Side-chain replacements in a minibinder against sensory rhodopsin transducer

The target was the sensory rhodopsin transducer from Actinomycetes.

Target sequence: MRHSPPGGDAAAGPGHRRWAFSAGWIPPESTGHEPEFTSRDVLCLLNAEAADACVEVTVHHAAREPVGPYRIRVGAGRVTHVRINDLIDPEAVPLGEPYGLCLVSDVPVVAQLAHLDSRRGGLSTAVTTGVPGD

Starting binder: SKYDGMTWEDLYAEIEPVVEEKGLTDEQAAEFGLNVYIIFAVAEEFGLSLEEVERRMREAAEAAAS

In silico complex, binder last:
Amino acid sequence: MRHSPPGGDAAAGPGHRRWAFSAGWIPPESTGHEPEFTSRDVLCLLNAEAADACVEVTVHHAAREPVGPYRIRVGAGRVTHVRINDLIDPEAVPLGEPYGLCLVSDVPVVAQLAHLDSRRGGLSTAVTTGVPGD
Amino acid sequence: SKYDGMTWEDLYAEIEPVVEEKGLTDEQAAEFGLNVYIIFAVAEEFGLSLEEVERRMREAAEAAAS
């Protein structure tokens, strides 16, 4: 049995134009090695709409000014992921320090932040859905 | 890679049995789909089968509970 997924038409689909995440943290041992030290935070984005999305990310820090925007494009009807560790322009996100994200998108998206910890030969993950800010 | 830029239609097809079984709303289905999507991406990145990724995740959870 097949049917079309929700979204991608004039009716409201899943997603929001604004999201916040308050609990970002990348393990200090996530530098220097792939894949054994590839622990990471990953921003996962779903664009269920018929138009390409431009998502602007601002990283908030405990003790200094926010940094951004980092711009991410998500094709119409596509899912994608961006490793937070790979956001280096305008500057890298520090390891071992808490951070938050504020997202603003010109097309509604669904956003989740995944924490992947591959230390000690294991693989653990925790996924947080963002707080929509409309 | 088929997981980078994967279409929502393809991802939804993978999770549709769970959506129907659990009666997920559209928002819940999107959230669950993104959880599944990251597992697919991890499996590809590490060169592992989906079964092996699930096994490693289960073992890590068991170790953390000890």

Every structure and change in binding described here was predicted, and none was measured.

The first step was p.Phe46Val/p.Met57Arg. In the starting binder, the initial reference, Phe46 on helix 2 rested against target Leu123, and Met57 on helix 3 against target Thr125. Given these replacements, the model expected diminished binding. It found no reliable pose, perhaps because a smaller side chain and a charged one covered this patch poorly.

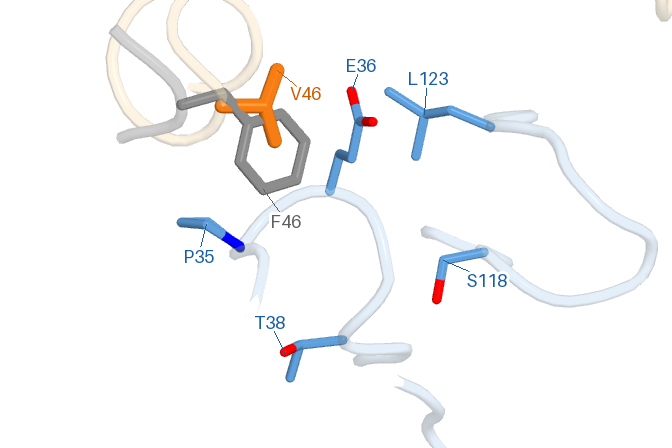
The p.Phe46Val site near target Glu36, Thr38 and Leu123, with the old side chain gray, the new one orange and target residues blue. Only one of the repeated predictions is pictured each time, with dashes for its possible hydrogen bonds; only those that persist from model to model count as bonds in the text.

Next, p.Gly5Trp changed a loop residue whose backbone hydrogen-bonded to target Arg78. Here, predicted binding got worse. The complex could not be placed with confidence, and the indole may have been too bulky beside that target strand.

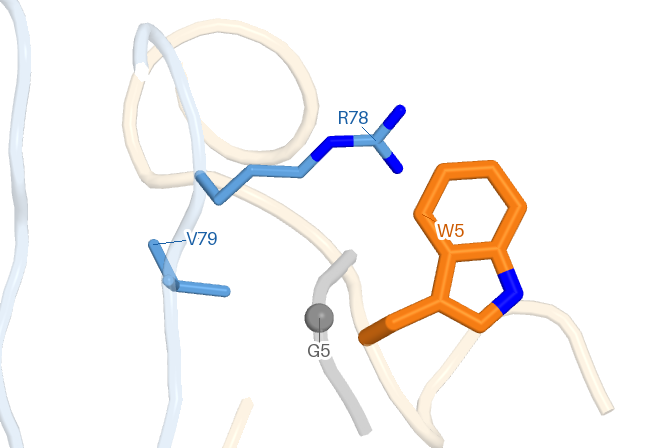
p.Gly5Trp laid onto the reference pose, beside target Arg78 and Val79.

On helix 1, p.Tyr12His/p.Glu16Asp replaced a tyrosine lying against target His3, Pro5 and Pro6 and a glutamate hydrogen-bonded to the same histidine. The pair amounted to a predicted downgrade, with no dependable structure. A smaller, more polar ring might have covered the prolines less well, or the shorter acid fallen out of reach.

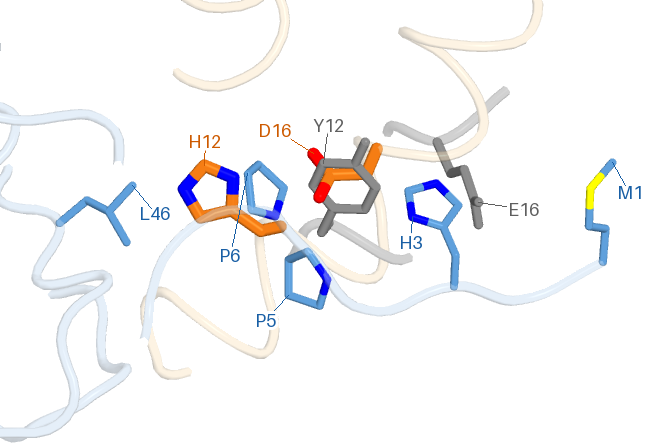
p.Tyr12His/p.Glu16Asp on the reference pose, with target His3, Pro5 and Pro6.

In p.Glu9Val/p.Leu11Trp, the original glutamate formed a salt bridge with target Arg2 and touched target Pro5, while the leucine met target Val79. The computed verdict was a probable impairment. The pose was uncertain, so either the missing charge or crowding by tryptophan could have been responsible.

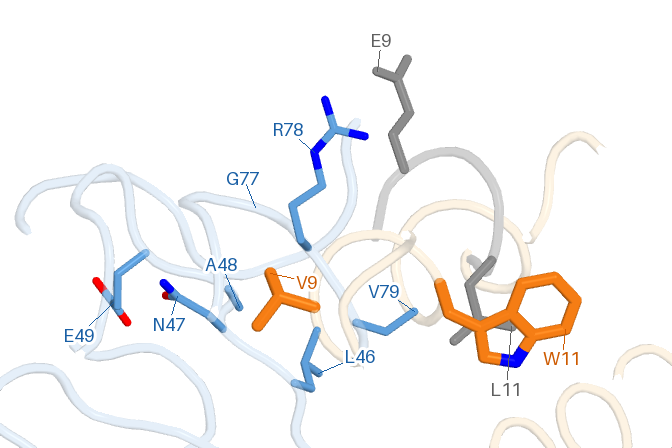
p.Glu9Val/p.Leu11Trp on the reference pose, near target Leu46, Arg78 and Val79.

The loop replacement p.Tyr3Phe removed a hydroxyl from a residue that only grazed target Val79. So altered, the binder was predicted to bind less readily. No convincing pose emerged, and the slight original contact did not explain the loss.

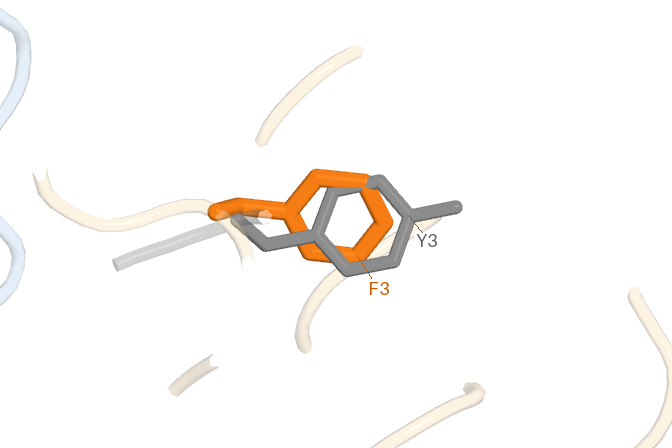
p.Tyr3Phe, with no target residue close enough to be drawn.

With p.Leu11Met/p.Tyr12Ser, the changes fell on the leucine against target Val79 and the tyrosine against target His3, Pro5 and Pro6. The model expected weaker binding and could not settle on an arrangement. Losing the ring over the prolines was a plausible cause, although methionine may have contributed.

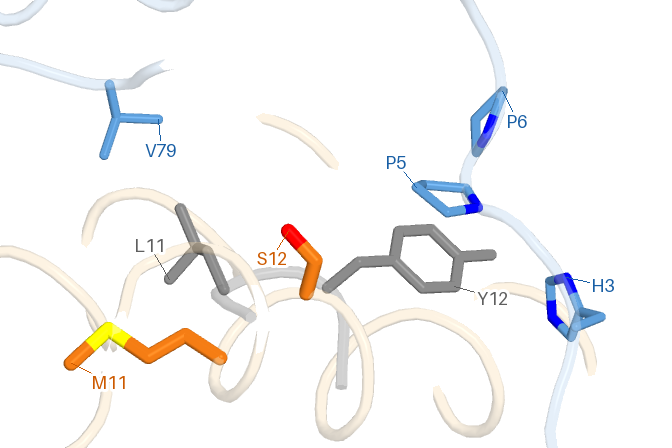
p.Leu11Met/p.Tyr12Ser on the reference pose, with target His3, Pro5, Pro6 and Val79.

The step p.Glu9Leu/p.Glu31Asn removed two acids. Binder Glu9 had paired with target Arg2 and touched Pro5, while binder Glu31, on helix 2, lay against target Thr129 and made a backbone hydrogen bond to target Gln112. For this pair, modelled binding worsened. There was no trustworthy pose to inspect, but the lost salt bridge or asparagine's shorter reach might have mattered. The starting design remained the reference.

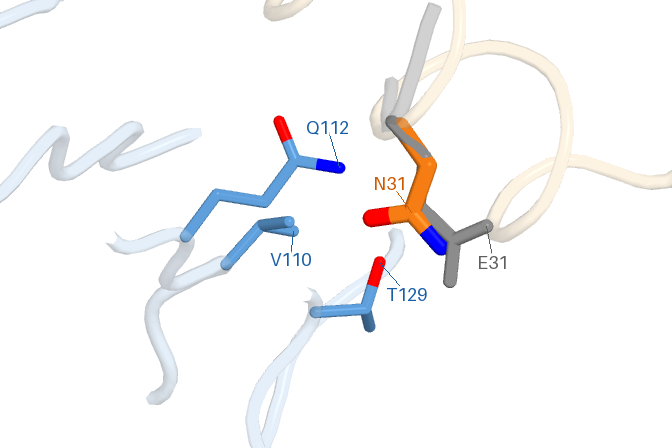
The p.Glu31Asn site, with target Val110, Gln112 and Thr129.

Further along helix 2, p.Ile38His replaced a branched aliphatic residue seated on target Val42 and Cys44. This was a large upgrade in predicted binding, and it became the reference. The histidine lay against target Ala114, Leu116 and Val127 and hydrogen-bonded to target Thr125. Elsewhere, binder Phe46 reached target Leu116 and binder Arg56 bonded to the backbone of target Leu123, although some packing on target Val79 and Cys44 was lost. The imidazole probably suited this spot because it could cover nonpolar side chains while satisfying a hydroxyl among them.

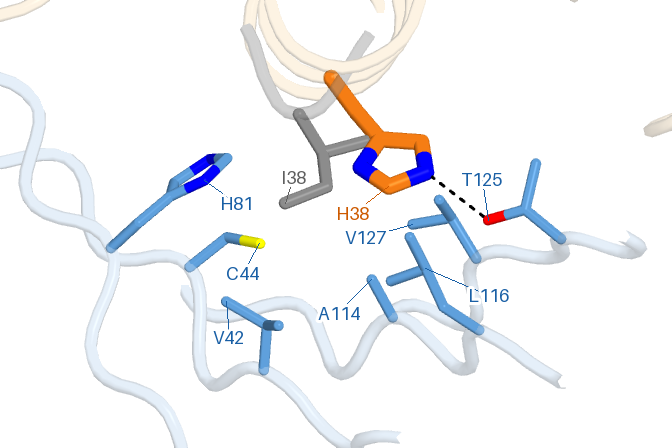
p.Ile38His among target Val42, Cys44, Ala114, Leu116, Thr125 and Val127.

Then came p.Tyr12Trp/p.Ala41Leu. In the reference, the tyrosine covered target Pro5 and Pro6, and the helix 2 alanine scarcely reached target His81. The prediction was a probable improvement, and both replacements were carried forward. Binder Trp12 kept the prolines and extended to target Arg2 and Ser4, while binder Leu41 settled against target His81. Each larger side chain seemed to fill available space, but their contributions could not be separated.

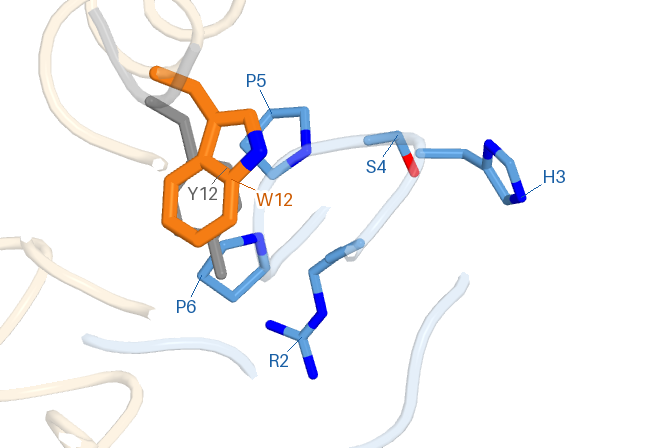
The p.Tyr12Trp site, with target Arg2, Ser4, Pro5 and Pro6.

In p.Glu31Lys/p.Leu34Ala, the glutamate had contacted target Gln112 and Thr129, and the leucine, a helical turn away, had sat among target Cys44, Leu46, Val110 and Gln112. Carrying this pair, the binder was expected to bind far less readily, and its position was unresolved. Alanine probably left a hydrophobic hollow unfilled, though the charge reversal could also have hurt.

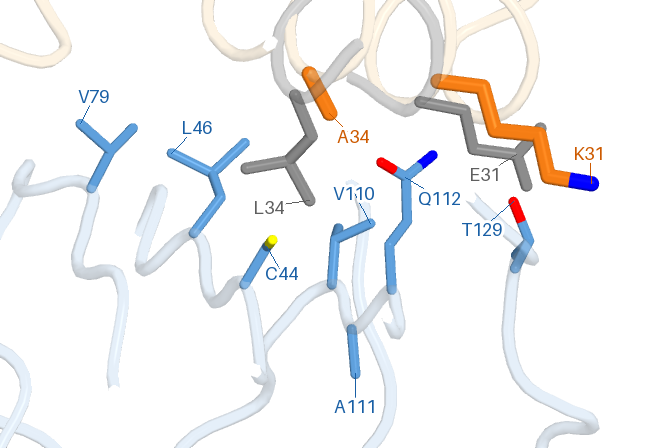
p.Glu31Lys/p.Leu34Ala on the reference pose, with target Cys44, Leu46, Val110, Gln112 and Thr129.

The single replacement p.Leu34Tyr changed that same leucine, with its contacts to target Cys44, Leu46, Val110 and Gln112. Given tyrosine there, the model expected greatly diminished binding and offered no reliable complex. The likely difficulty was fitting a long, rigid ring with a polar tip into a space that suited leucine.

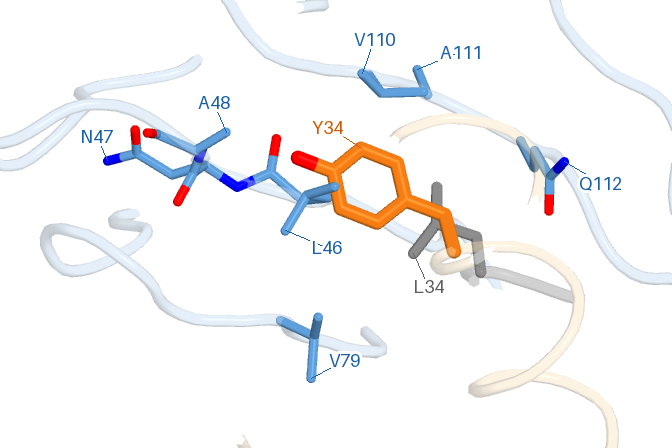
p.Leu34Tyr on the reference pose, near target Leu46, Val79, Val110 and Gln112.

The next step, p.Thr7Ala/p.Glu31Gln, trimmed a loop threonine that leaned on target Arg78 and neutralized the glutamate beside target Gln112 and Thr129. In this case predicted binding got better, and the variant became the reference. Binder Ala7 only brushed target Gly77 and Arg78. Binder Gln31 kept the old contacts, added a side-chain hydrogen bond to target Gln112 and packed against target Val110. The backbones of binder Gly5 and Met6 also paired with that of target Val79, on which binder Leu11 packed again. The amide may have been the better partner for the target's glutamine, or alanine may have let the loop settle.

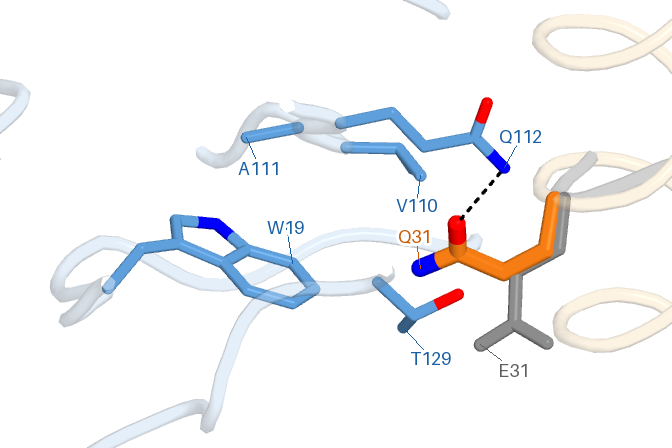
The p.Glu31Gln site, with target Trp19, Val110, Gln112 and Thr129.

Early in helix 2, p.Asp26Lys reversed the charge of a residue touching target Pro6. It was essentially neutral for predicted binding and was not kept. The lysine retained that contact, reached target Ala12, Gly13 and Pro14, and hydrogen-bonded to the alanine's backbone. Extra contacts with a presumably flexible loop apparently counted for little.

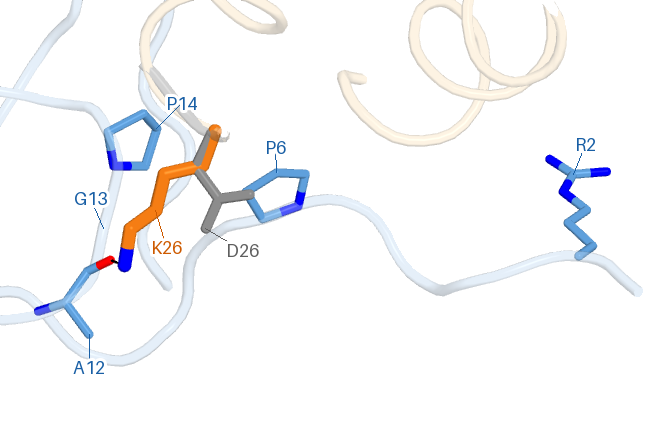
p.Asp26Lys beside target Pro6, Ala12, Gly13 and Pro14.

In p.Asp26Tyr/p.Leu34Met, the aspartate again started against target Pro6, and the leucine among target Cys44, Leu46, Val110, Ala111 and Gln112. The calculation indicated a probable impairment, so the reference stood. Binder Tyr26 added target Pro14. Binder Met34 picked up target Leu45 and Val79 but gave up Val110 and Ala111. Binder Trp8 also lost its hold on target Pro6, and binder Gly5 its backbone bond to target Val79. Methionine may have seated the helix differently, though the tyrosine could not be excluded as a cause.

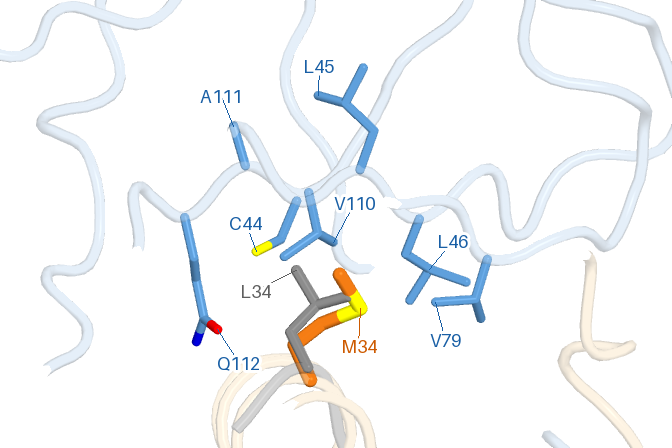
The p.Leu34Met site among target Cys44, Leu45, Leu46, Val79 and Gln112.

The step p.Gly5Asp/p.Asn35Thr altered residues that had made backbone hydrogen bonds, the loop glycine to target Arg78 and Val79 and the helix 2 asparagine to target Gln112. With these in place, the binder was predicted to bind more readily, and both were kept. Binder Asp5 packed against target Arg78 and formed a salt bridge with it, though the bond to target Val79 disappeared. Binder Thr35 added a side-chain hydrogen bond to target Gln112 and touched target Val127. Elsewhere, binder Asp4 gained a backbone bond to target Thr80, and binder His38 lost contact with target Leu116. Charge pairing and threonine's combination of hydroxyl and methyl could each have helped. Glycine was evidently dispensable, which suggested that the earlier tryptophan had been a mismatch in size or chemistry.

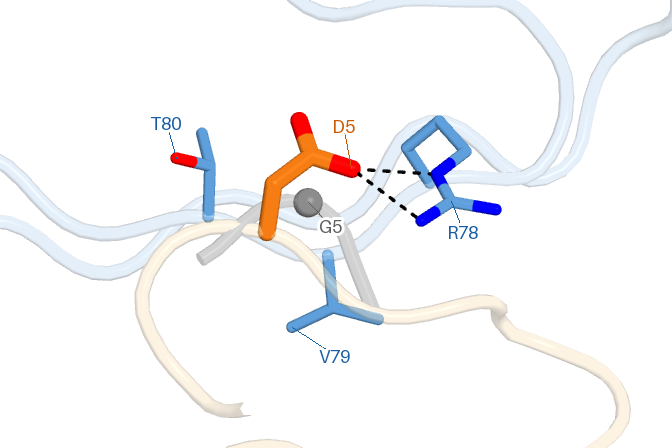
The p.Gly5Asp site, with target Arg78, Val79 and Thr80.

On this reference, p.Leu34Tyr was tried again, the leucine now surrounded by target Cys44, Leu45, Leu46, Val110, Ala111 and Gln112. The model expected much weaker binding and gave no credible pose, so leucine stayed. The neighbouring replacements had apparently made the site no more accommodating to tyrosine.

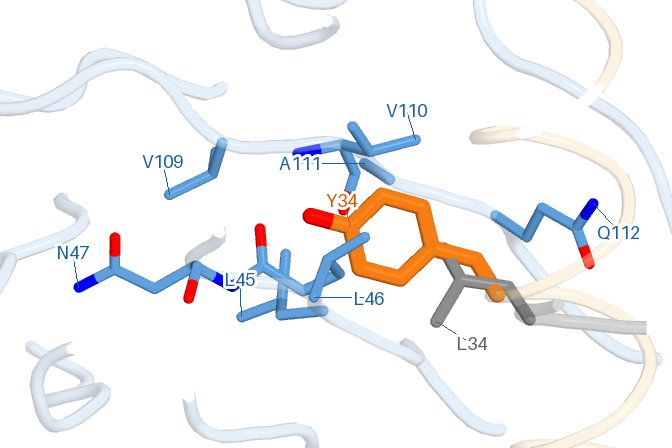
p.Leu34Tyr on the reference pose, with target Leu45, Leu46, Val110, Ala111 and Gln112.

The best design of the series carried p.Gly5Asp/p.Thr7Ala/p.Tyr12Trp/p.Glu31Gln/p.Asn35Thr/p.Ile38His/p.Ala41Leu. It was predicted to bind far better than the start, with a confidently modelled interface.

Final binder: SKYDDMAWEDLWAEIEPVVEEKGLTDEQAAQFGLTVYHIFLVAEEFGLSLEEVERRMREAAEAAAS

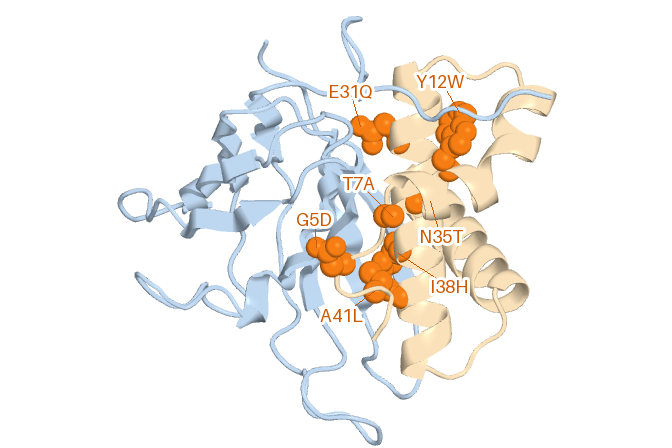
The whole final complex, with the target pale blue, the binder pale orange and side chains that differ from the start as orange spheres.

Overall, the predictions favored a binder that laid helix 2 across the target's strands. The clearest preferences were histidine at binder position 38, bonded to target Thr125, and leucine at 34, among target Cys44, Leu46 and Val110. Support for the other replacements came only from pairs: neutral hydrogen-bonding side chains at binder positions 31 and 35 for target Gln112, leucine at 41 for target His81, a large aromatic at 12 over target Pro5 and Pro6, and an acid at 5 for target Arg78, with alanine acceptable at 7. Binder Trp8, Tyr37 and Glu45 were never varied, but in the model they engaged target Pro6 and Gly77, Val79 and His81, and Arg40, respectively.

The predictions argued against tyrosine at binder position 34, tryptophan at 5 and phenylalanine at 3. They also disfavored the pairs that otherwise replaced binder Leu34, shrank position 12, or gave up binder Glu9, Leu11, or Phe46 with Met57. Reaching further into the target's N-terminal loop from position 26 brought no predicted benefit.